Designing a helical minibinder against a Patescibacteria AAA+ ATPase

An isoleucine on one of the target's helices was the most distinctive residue of this site, offering a branched, nonpolar side chain for a binder to enclose. An arginine and a methionine lay beside it. The target was an AAA+ ATPase domain-containing protein from the Patescibacteria group, possibly a single domain of it, and the binder had 79 residues. All structures and outcomes described here were computed, and none was measured in an experiment.

Target sequence: MKLVILRGLPGCGKSTIAEELSNKLNSQVIYGDSFKREFMIANSDFKNEEVYLYSYDKITEEIERYFDQKEKLVVVDELFDNKEFVGRVKSFCKESNIEIFWFYIQRDFEKLLETEHQRERKIKNTIEDFKSLQNSLDKIKNEEEVFVDNNNDIKDSVEFILKNLENKL

Starting binder: SPNRKMTQEEKINIFQIVHKEFRKKVKAGELTEEQMLDWAYEGVKEQGEKLQAKGVSVTEEEIEKLATIILKFHYLTGS

Predicted structure:
Amino acid sequence: MKLVILRGLPGCGKSTIAEELSNKLNSQVIYGDSFKREFMIANSDFKNEEVYLYSYDKITEEIERYFDQKEKLVVVDELFDNKEFVGRVKSFCKESNIEIFWFYIQRDFEKLLETEHQRERKIKNTIEDFKSLQNSLDKIKNEEEVFVDNNNDIKDSVEFILKNLENKL
Amino acid sequence: SPNRKMTQEEKINIFQIVHKEFRKKVKAGELTEEQMLDWAYEGVKEQGEKLQAKGVSVTEEEIEKLATIILKFHYLTGS
Repeated sequence: MKLVILRGLPGCGKSTIAEELSNKLNSQVIYGDSFKREFMIANSDFKNEEVYLYSYDKITEEIERYFDQKEKLVVVDELFDNKEFVGRVKSFCKESNIEIFWFYIQRDFEKLLETEHQRERKIKNTIEDFKSLQNSLDKIKNEEEVFVDNNNDIKDSVEFILKNLENKL
Repeated sequence: SPNRKMTQEEKINIFQIVHKEFRKKVKAGELTEEQMLDWAYEGVKEQGEKLQAKGVSVTEEEIEKLATIILKFHYLTGS
């Protein structure tokens, strides 16, 4: 099995790219945010940490399930900003002889802010949150990680990823 | 059956319908932060009323919870 991982800041276009990739590759997609939504609807009270931990376990379980089902290609849409979770995924894939293709989806910080809401007071706090999250993403080093400029048409980014994968699948 | 509770699937469906439009309006700059919860509430209420017309029990507490979760999800995931 091969694993295509799309990571990056919220609003960078990961989910749209994942959907387009899955259609062109006829692959399964794991959307990390689906598990977060599931958990939040099912529970009355929760801490943000509990939502993330639930989603990490569910993503790992789905990777394992698809591997057991002999799936050839799975796309994963998740932040991958947590070093321990990234380590868990890498460890399972190494043990299972699963090849990982890492893509860091990038979009200009100003465009991310426009997507996320631009109130003067909240814009300042959002900038600090994005800088903190970007630092967490950048501290994680993945072998042969491909950086994808998503500041233009999303279809150009999808074509770039497909071209990068062309000789590797 | 009449007066049954919403299923998890129905709650997810309401969330997805309302969140899709919520995200569009936020992206377009059409909602202030003060308007977000009220907008989400009205959207969830509208979908809840459709289920109530089919005999599903949808409480005010459930509407408020789903609207709050849409807002929390927006801040947690950036969506």

The binder's first helix lay against target R37 and I41, its second reached target K122, and its third ran across target D33, M40 and Y52. Each variant was made from the running best, initially the starting design, and compared with it.

The first variant was I12->F/L66->I. Binder I12, in the first helix, rested on target I41, which L66 in the third helix only grazed. Predicted affinity was far lower, and the binder could not be placed with confidence. An aromatic ring may have crowded I41, although the branched isoleucine at 66 could also have disturbed its helix.

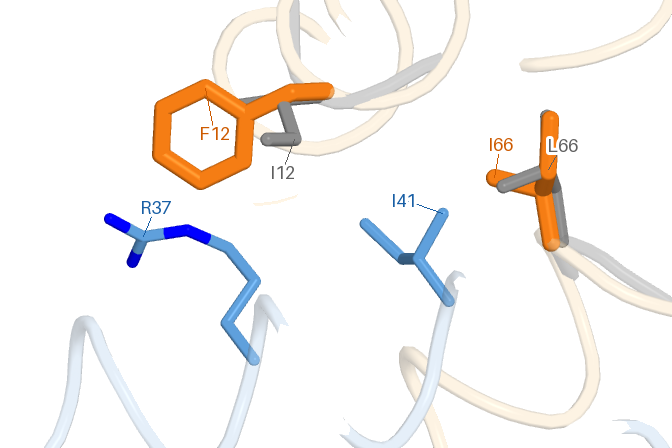
I12->F/L66->I laid onto the earlier pose near target R37 and I41, with old side chains gray, new ones orange and target residues blue. Throughout, dashed lines are the polar contacts of just the one model drawn; the text goes by what most predictions agree on, which may be fewer bonds.

K11->L/I12->F changed two neighboring binder residues that both leaned on target I41. Computed binding fell sharply, again without a reliable pose. The shared phenylalanine made bulk at position 12 a suspect, but it was never tested alone.

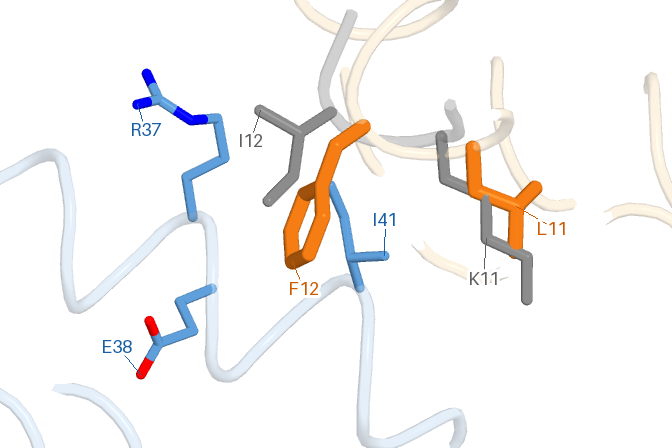
K11->L/I12->F with target R37, E38 and I41.

In E33->D/I69->F, the binder's original glutamate formed a salt bridge from the second helix to target K122, while its isoleucine in the third helix covered target M40 and I41. The predicted effect was strongly negative, and no dependable complex emerged. Aspartate keeps the charge but shortens its reach, and phenylalanine needs more room than isoleucine, so either could have been responsible.

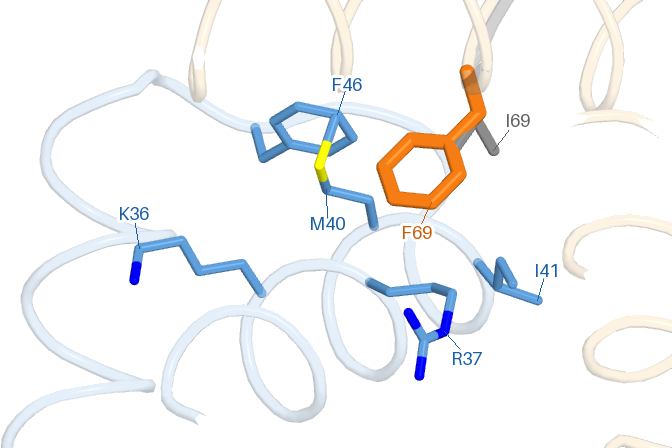
I69->F laid onto the earlier pose near target M40, I41 and F46.

Q16->L/T77->S altered binder Q16, which lay against target R37, and T77, which met target D33 from the end of the third helix. The variant ranked lower, and its position on the target was uncertain. Serine lacks threonine's methyl group and leucine lacks glutamine's amide, but their effects could not be separated.

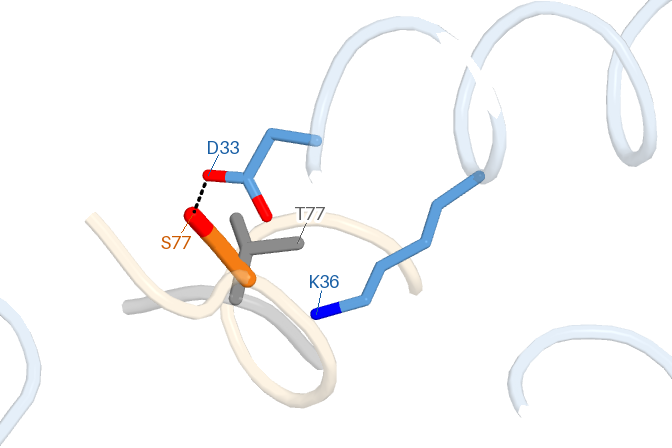
T77->S with target D33 and K36.

F15->R/R23->I paired two mutations in the first helix, where F15 spanned target R37 and I41 and R23 had no lasting contact. Predicted affinity dropped steeply, with no trustworthy pose. Replacing a flat ring with a flexible positive side chain next to the target's own arginine was a plausible cause.

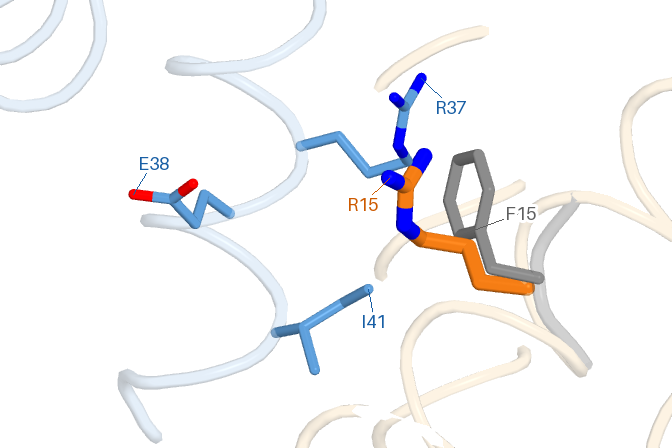
F15->R laid onto the earlier pose near target R37, E38 and I41.

E33->F/L76->F involved the binder's salt bridge to target K122 and its leucine nestled among target N48, V51 and Y52, whose backbone also hydrogen-bonded to Y52. Computed binding went far down, leaving the arrangement unresolved. Phenylalanine cannot form a salt bridge, and its rigid ring may have fitted poorly in the leucine's place.

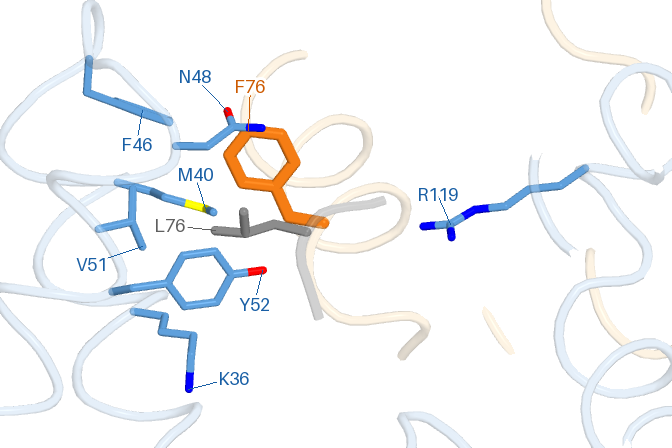
L76->F with target N48, V51 and Y52.

R23->Q/E34->M lay at the margin, since binder R23 made no steady contact and E34, in the second helix, only brushed target R119. The predicted effect was negative. The pose shifted, with M34 skimming target E120 and Q23 still uninvolved. These slight contacts did not explain the loss.

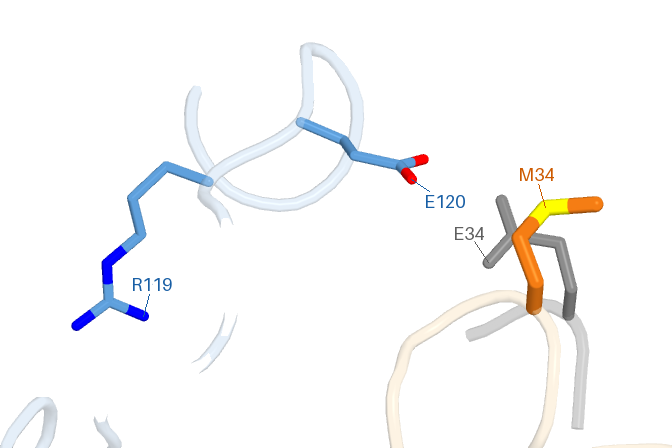
E34->M with target R119 and E120.

F15->S/E33->Q replaced the binder's ring over target R37 and I41 and its charged partner for target K122. This variant ranked far lower and had no convincing pose. Serine would cover little of the surface beneath the ring, and glutamine keeps glutamate's shape without its charge, so both contacts may have suffered.

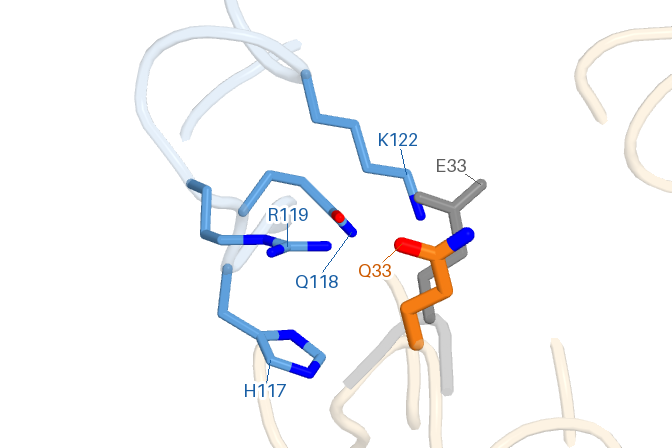
E33->Q with target R119 and K122.

L31->I/F73->L combined a binder loop residue that had no steady target contact with a third-helix phenylalanine lying across target D33, R37 and M40. Predicted affinity was much lower, and the binding geometry was undetermined. Leucine probably could not cover the same breadth as the ring, though an effect on the loop remained possible.

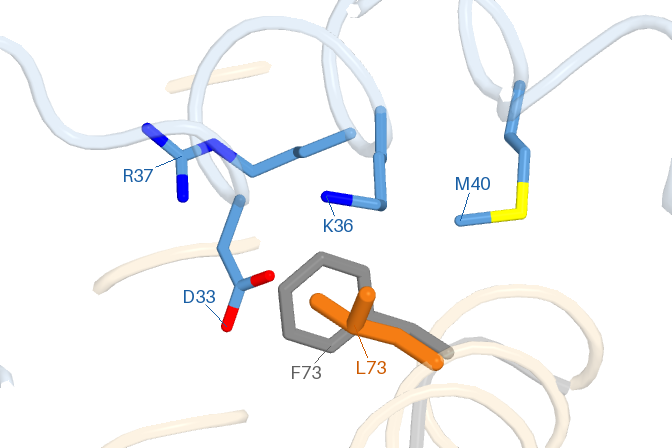
F73->L with target D33, K36, R37 and M40.

F15->H/Q16->I changed adjacent binder residues that both touched target R37, with F15 also reaching target I41. The predicted effect was positive, and this became the running best. In a shifted pose, H15 kept both contacts and added a hydrogen bond to R37, I16 lay against R37, and binder I12 gained contact with target E38. Unlike arginine or serine, histidine preserves a flat ring, and its nitrogen can accept a hydrogen bond. Isoleucine may have suited the arginine's hydrocarbon stem, but the similar leucine had appeared in a lower-ranked variant, and neither mutation could be credited alone.

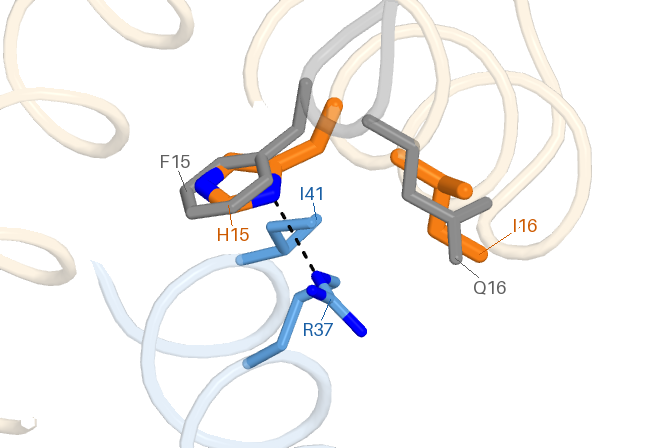
F15->H/Q16->I with target R37 and I41.

L31->M/L76->G was built on that design. Binder L31 still had no regular partner, whereas L76 touched target M40, N48, V51 and Y52. Computed binding went down heavily, and no reliable placement was found. Glycine removes the whole side chain and loosens helices, making position 76 the likelier source.

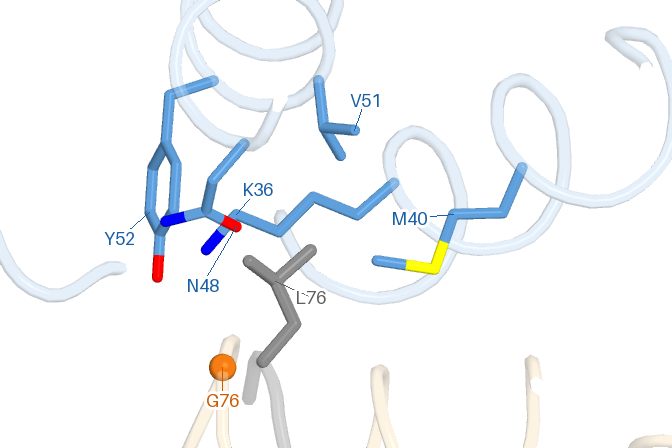
L76->G with target M40, N48, V51 and Y52.

Q8->M/F73->W addressed binder Q8, which hydrogen-bonded from the first helix to the backbone of target E38 and touched A42, and binder F73, now against target D33, K36, R37 and M40. The variant ranked far lower, without a credible pose. Methionine cannot reproduce the amide's hydrogen bond, and tryptophan may have been too large for the space.

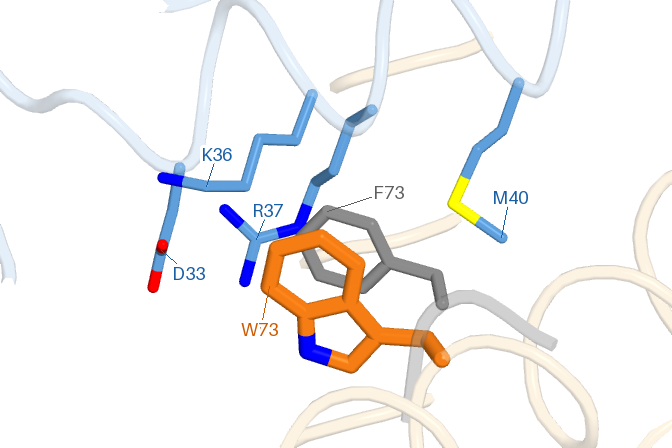
F73->W with target D33, K36, R37 and M40.

K72->D/Y75->K changed two lightly engaged residues of the third helix, K72 grazing target M40 and F46 and Y75 grazing target K122. Predicted affinity was higher, and both mutations were carried forward. D72 only brushed M40 and K75 had no steady contact, so direct contacts did not explain the gain. An acid at 72 might have suited a site rich in lysine and arginine, or steadied the helix by pairing with K75.

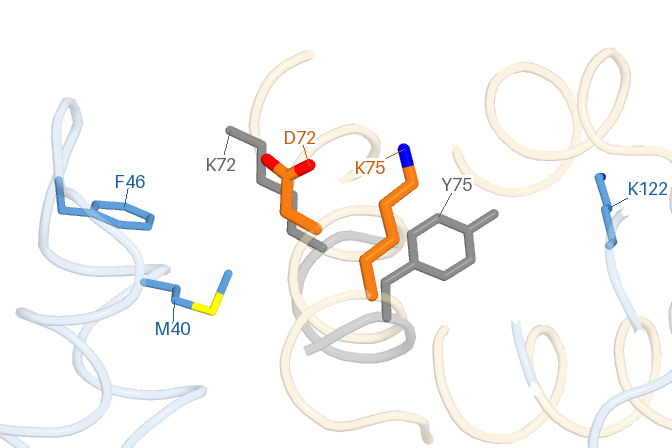
K72->D/Y75->K with target M40, F46 and K122.

In K27->E/L66->D, the original binder lysine reached target T115 from the first helix, and the leucine now sat against target I41. The predicted effect was strongly negative. Neither acid kept a steady contact, and binder Q8 lost its hydrogen bond to target E38 and its packing on I41 and A42. A charge beside the nonpolar I41 may have loosened that end of the interface, though K27->E could have contributed.

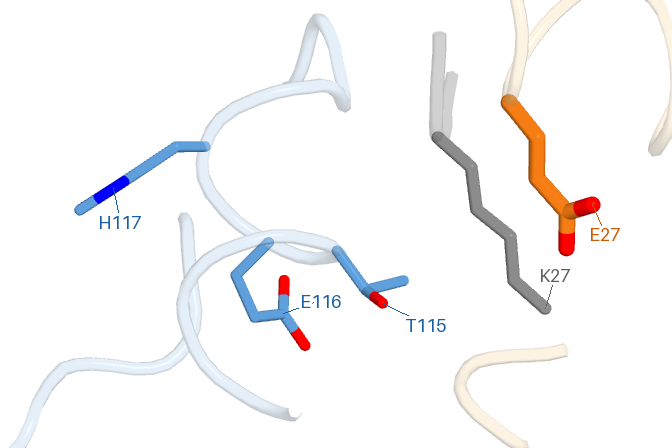
K27->E with target T115, E116 and H117.

D72->Y/F73->L exchanged the binder's aspartate, in slight contact with target M40, and its ring across target D33, K36, R37 and M40. Computed binding went far down. Yet Y72 met target M40, F46 and N48 and hydrogen-bonded to N48, while binder H19 gained a hydrogen bond to target R37 and binder K65 bonded to the target backbone at I41 and N43. L73 no longer reached target D33. The added contacts apparently did not make up for losing the ring, the acid or both.

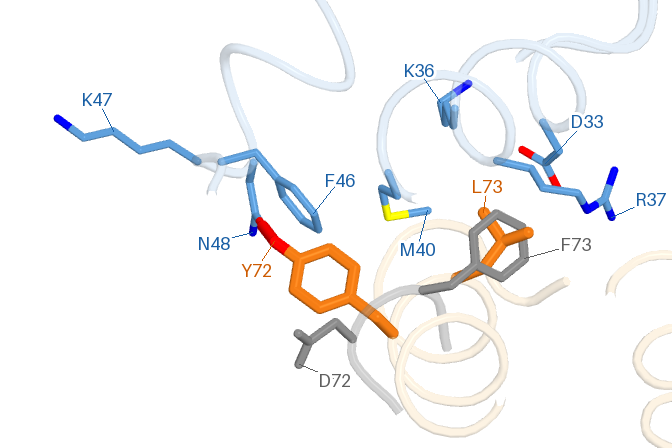
D72->Y/F73->L with target D33, M40, F46 and N48.

I69->T/H74->W changed third-helix residues that covered target M40 and I41 and skimmed target E116, respectively. The variant ranked higher and became the running best. W74 lay against target R119, while T69 kept only M40. Binder K65 gained hydrogen bonds to the target backbone at M40 and N43, although binder Q8 stopped packing on I41. An indole offers arginine a broad face for a cation–π interaction, and the smaller threonine may have let the helix settle closer. Their contributions were not separated.

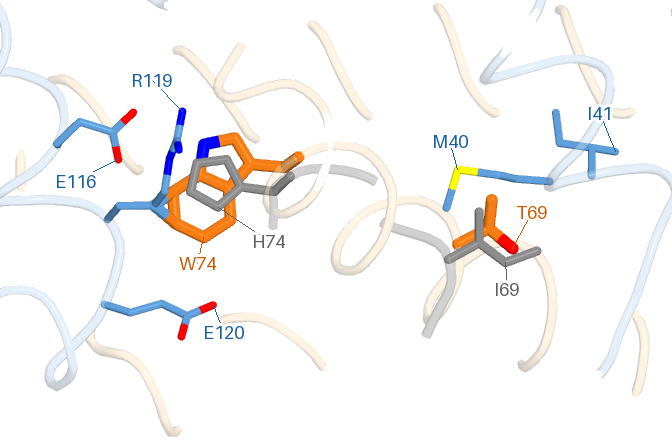
I69->T/H74->W with target M40, I41, E116 and R119.

W74->V/L76->Y replaced the binder's indole against target R119 and its leucine among target N48, V51 and Y52. The pair was expected to reduce affinity. V74 scarcely reached R119. Y76 kept N48 and the backbone hydrogen bond to Y52, but packed on target M40 and F46 instead of V51 and Y52, while binder T77 picked up target K36. Lost coverage of the arginine and a poorer fit at 76 were both plausible causes.

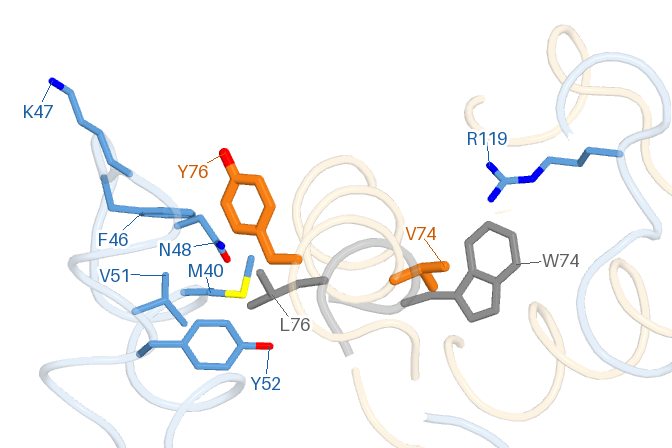
W74->V/L76->Y with target F46, V51, Y52 and R119.

M36->K/D72->L involved binder M36 in the second helix, which brushed target R119, and binder D72, which brushed target M40. Predicted affinity was lower. Both replacements kept the same faint contacts, which left the result unexplained. The added positive charge and lost acid may have been unfavorable near the target's basic residues.

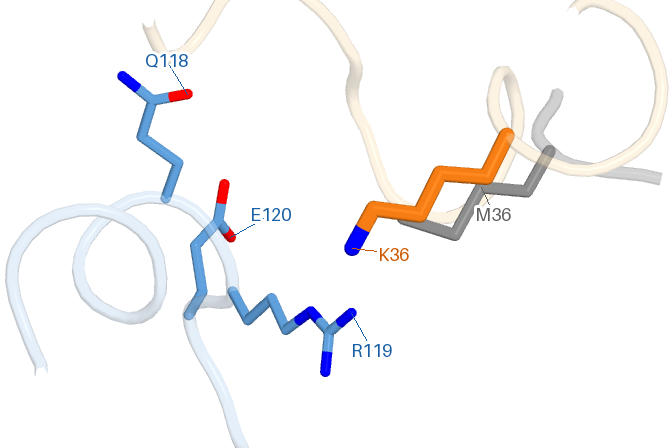
M36->K with target Q118, R119 and E120.

The best design overall carried F15->H/Q16->I/I69->T/K72->D/H74->W/Y75->K. It ranked far higher than the start, and its interface was predicted with confidence.

Final binder: SPNRKMTQEEKINIHIIVHKEFRKKVKAGELTEEQMLDWAYEGVKEQGEKLQAKGVSVTEEEIEKLATTILDFWKLTGS

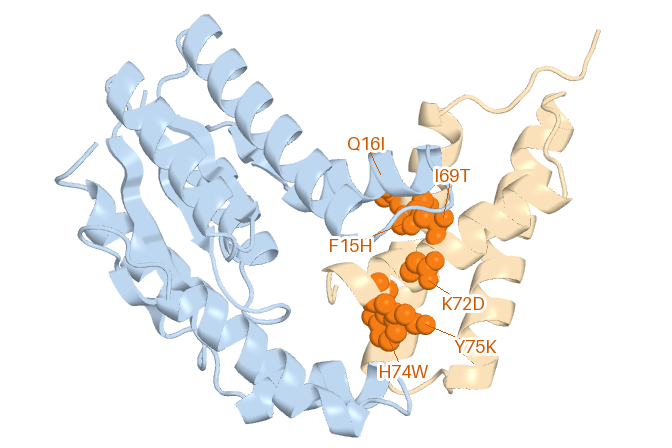
The final complex, with the target pale blue, the binder pale orange and the side chains that differ from the start as orange spheres.

The predictions favored a binder that surrounded target I41 with the aliphatic side chains of K11, I12 and L66, and met target R37 with a hydrogen-bonding ring at 15 and isoleucine at 16. Along the third helix they favored phenylalanine at 73 across target D33, K36, R37 and M40, tryptophan at 74 against target R119, and leucine at 76 among target N48, V51 and Y52. Compact threonines at 69 and 77 met target M40 and D33, while binder Q8 and K65 supplied hydrogen bonds to the target backbone. Aspartate was preferred at 72 despite making little contact.

Since mutations always came in pairs, the warnings were inferences too. The predictions argued against phenylalanine at binder positions 12 and 69, an acid at 66, loss of the ring at 15, and a larger or smaller side chain at 73 or 76. Every variant that replaced binder E33 also ranked far lower, although its salt bridge was not among the final contacts. Preserving the fit around target R37, M40 and I41 appeared to matter more to predicted affinity than simply adding contacts.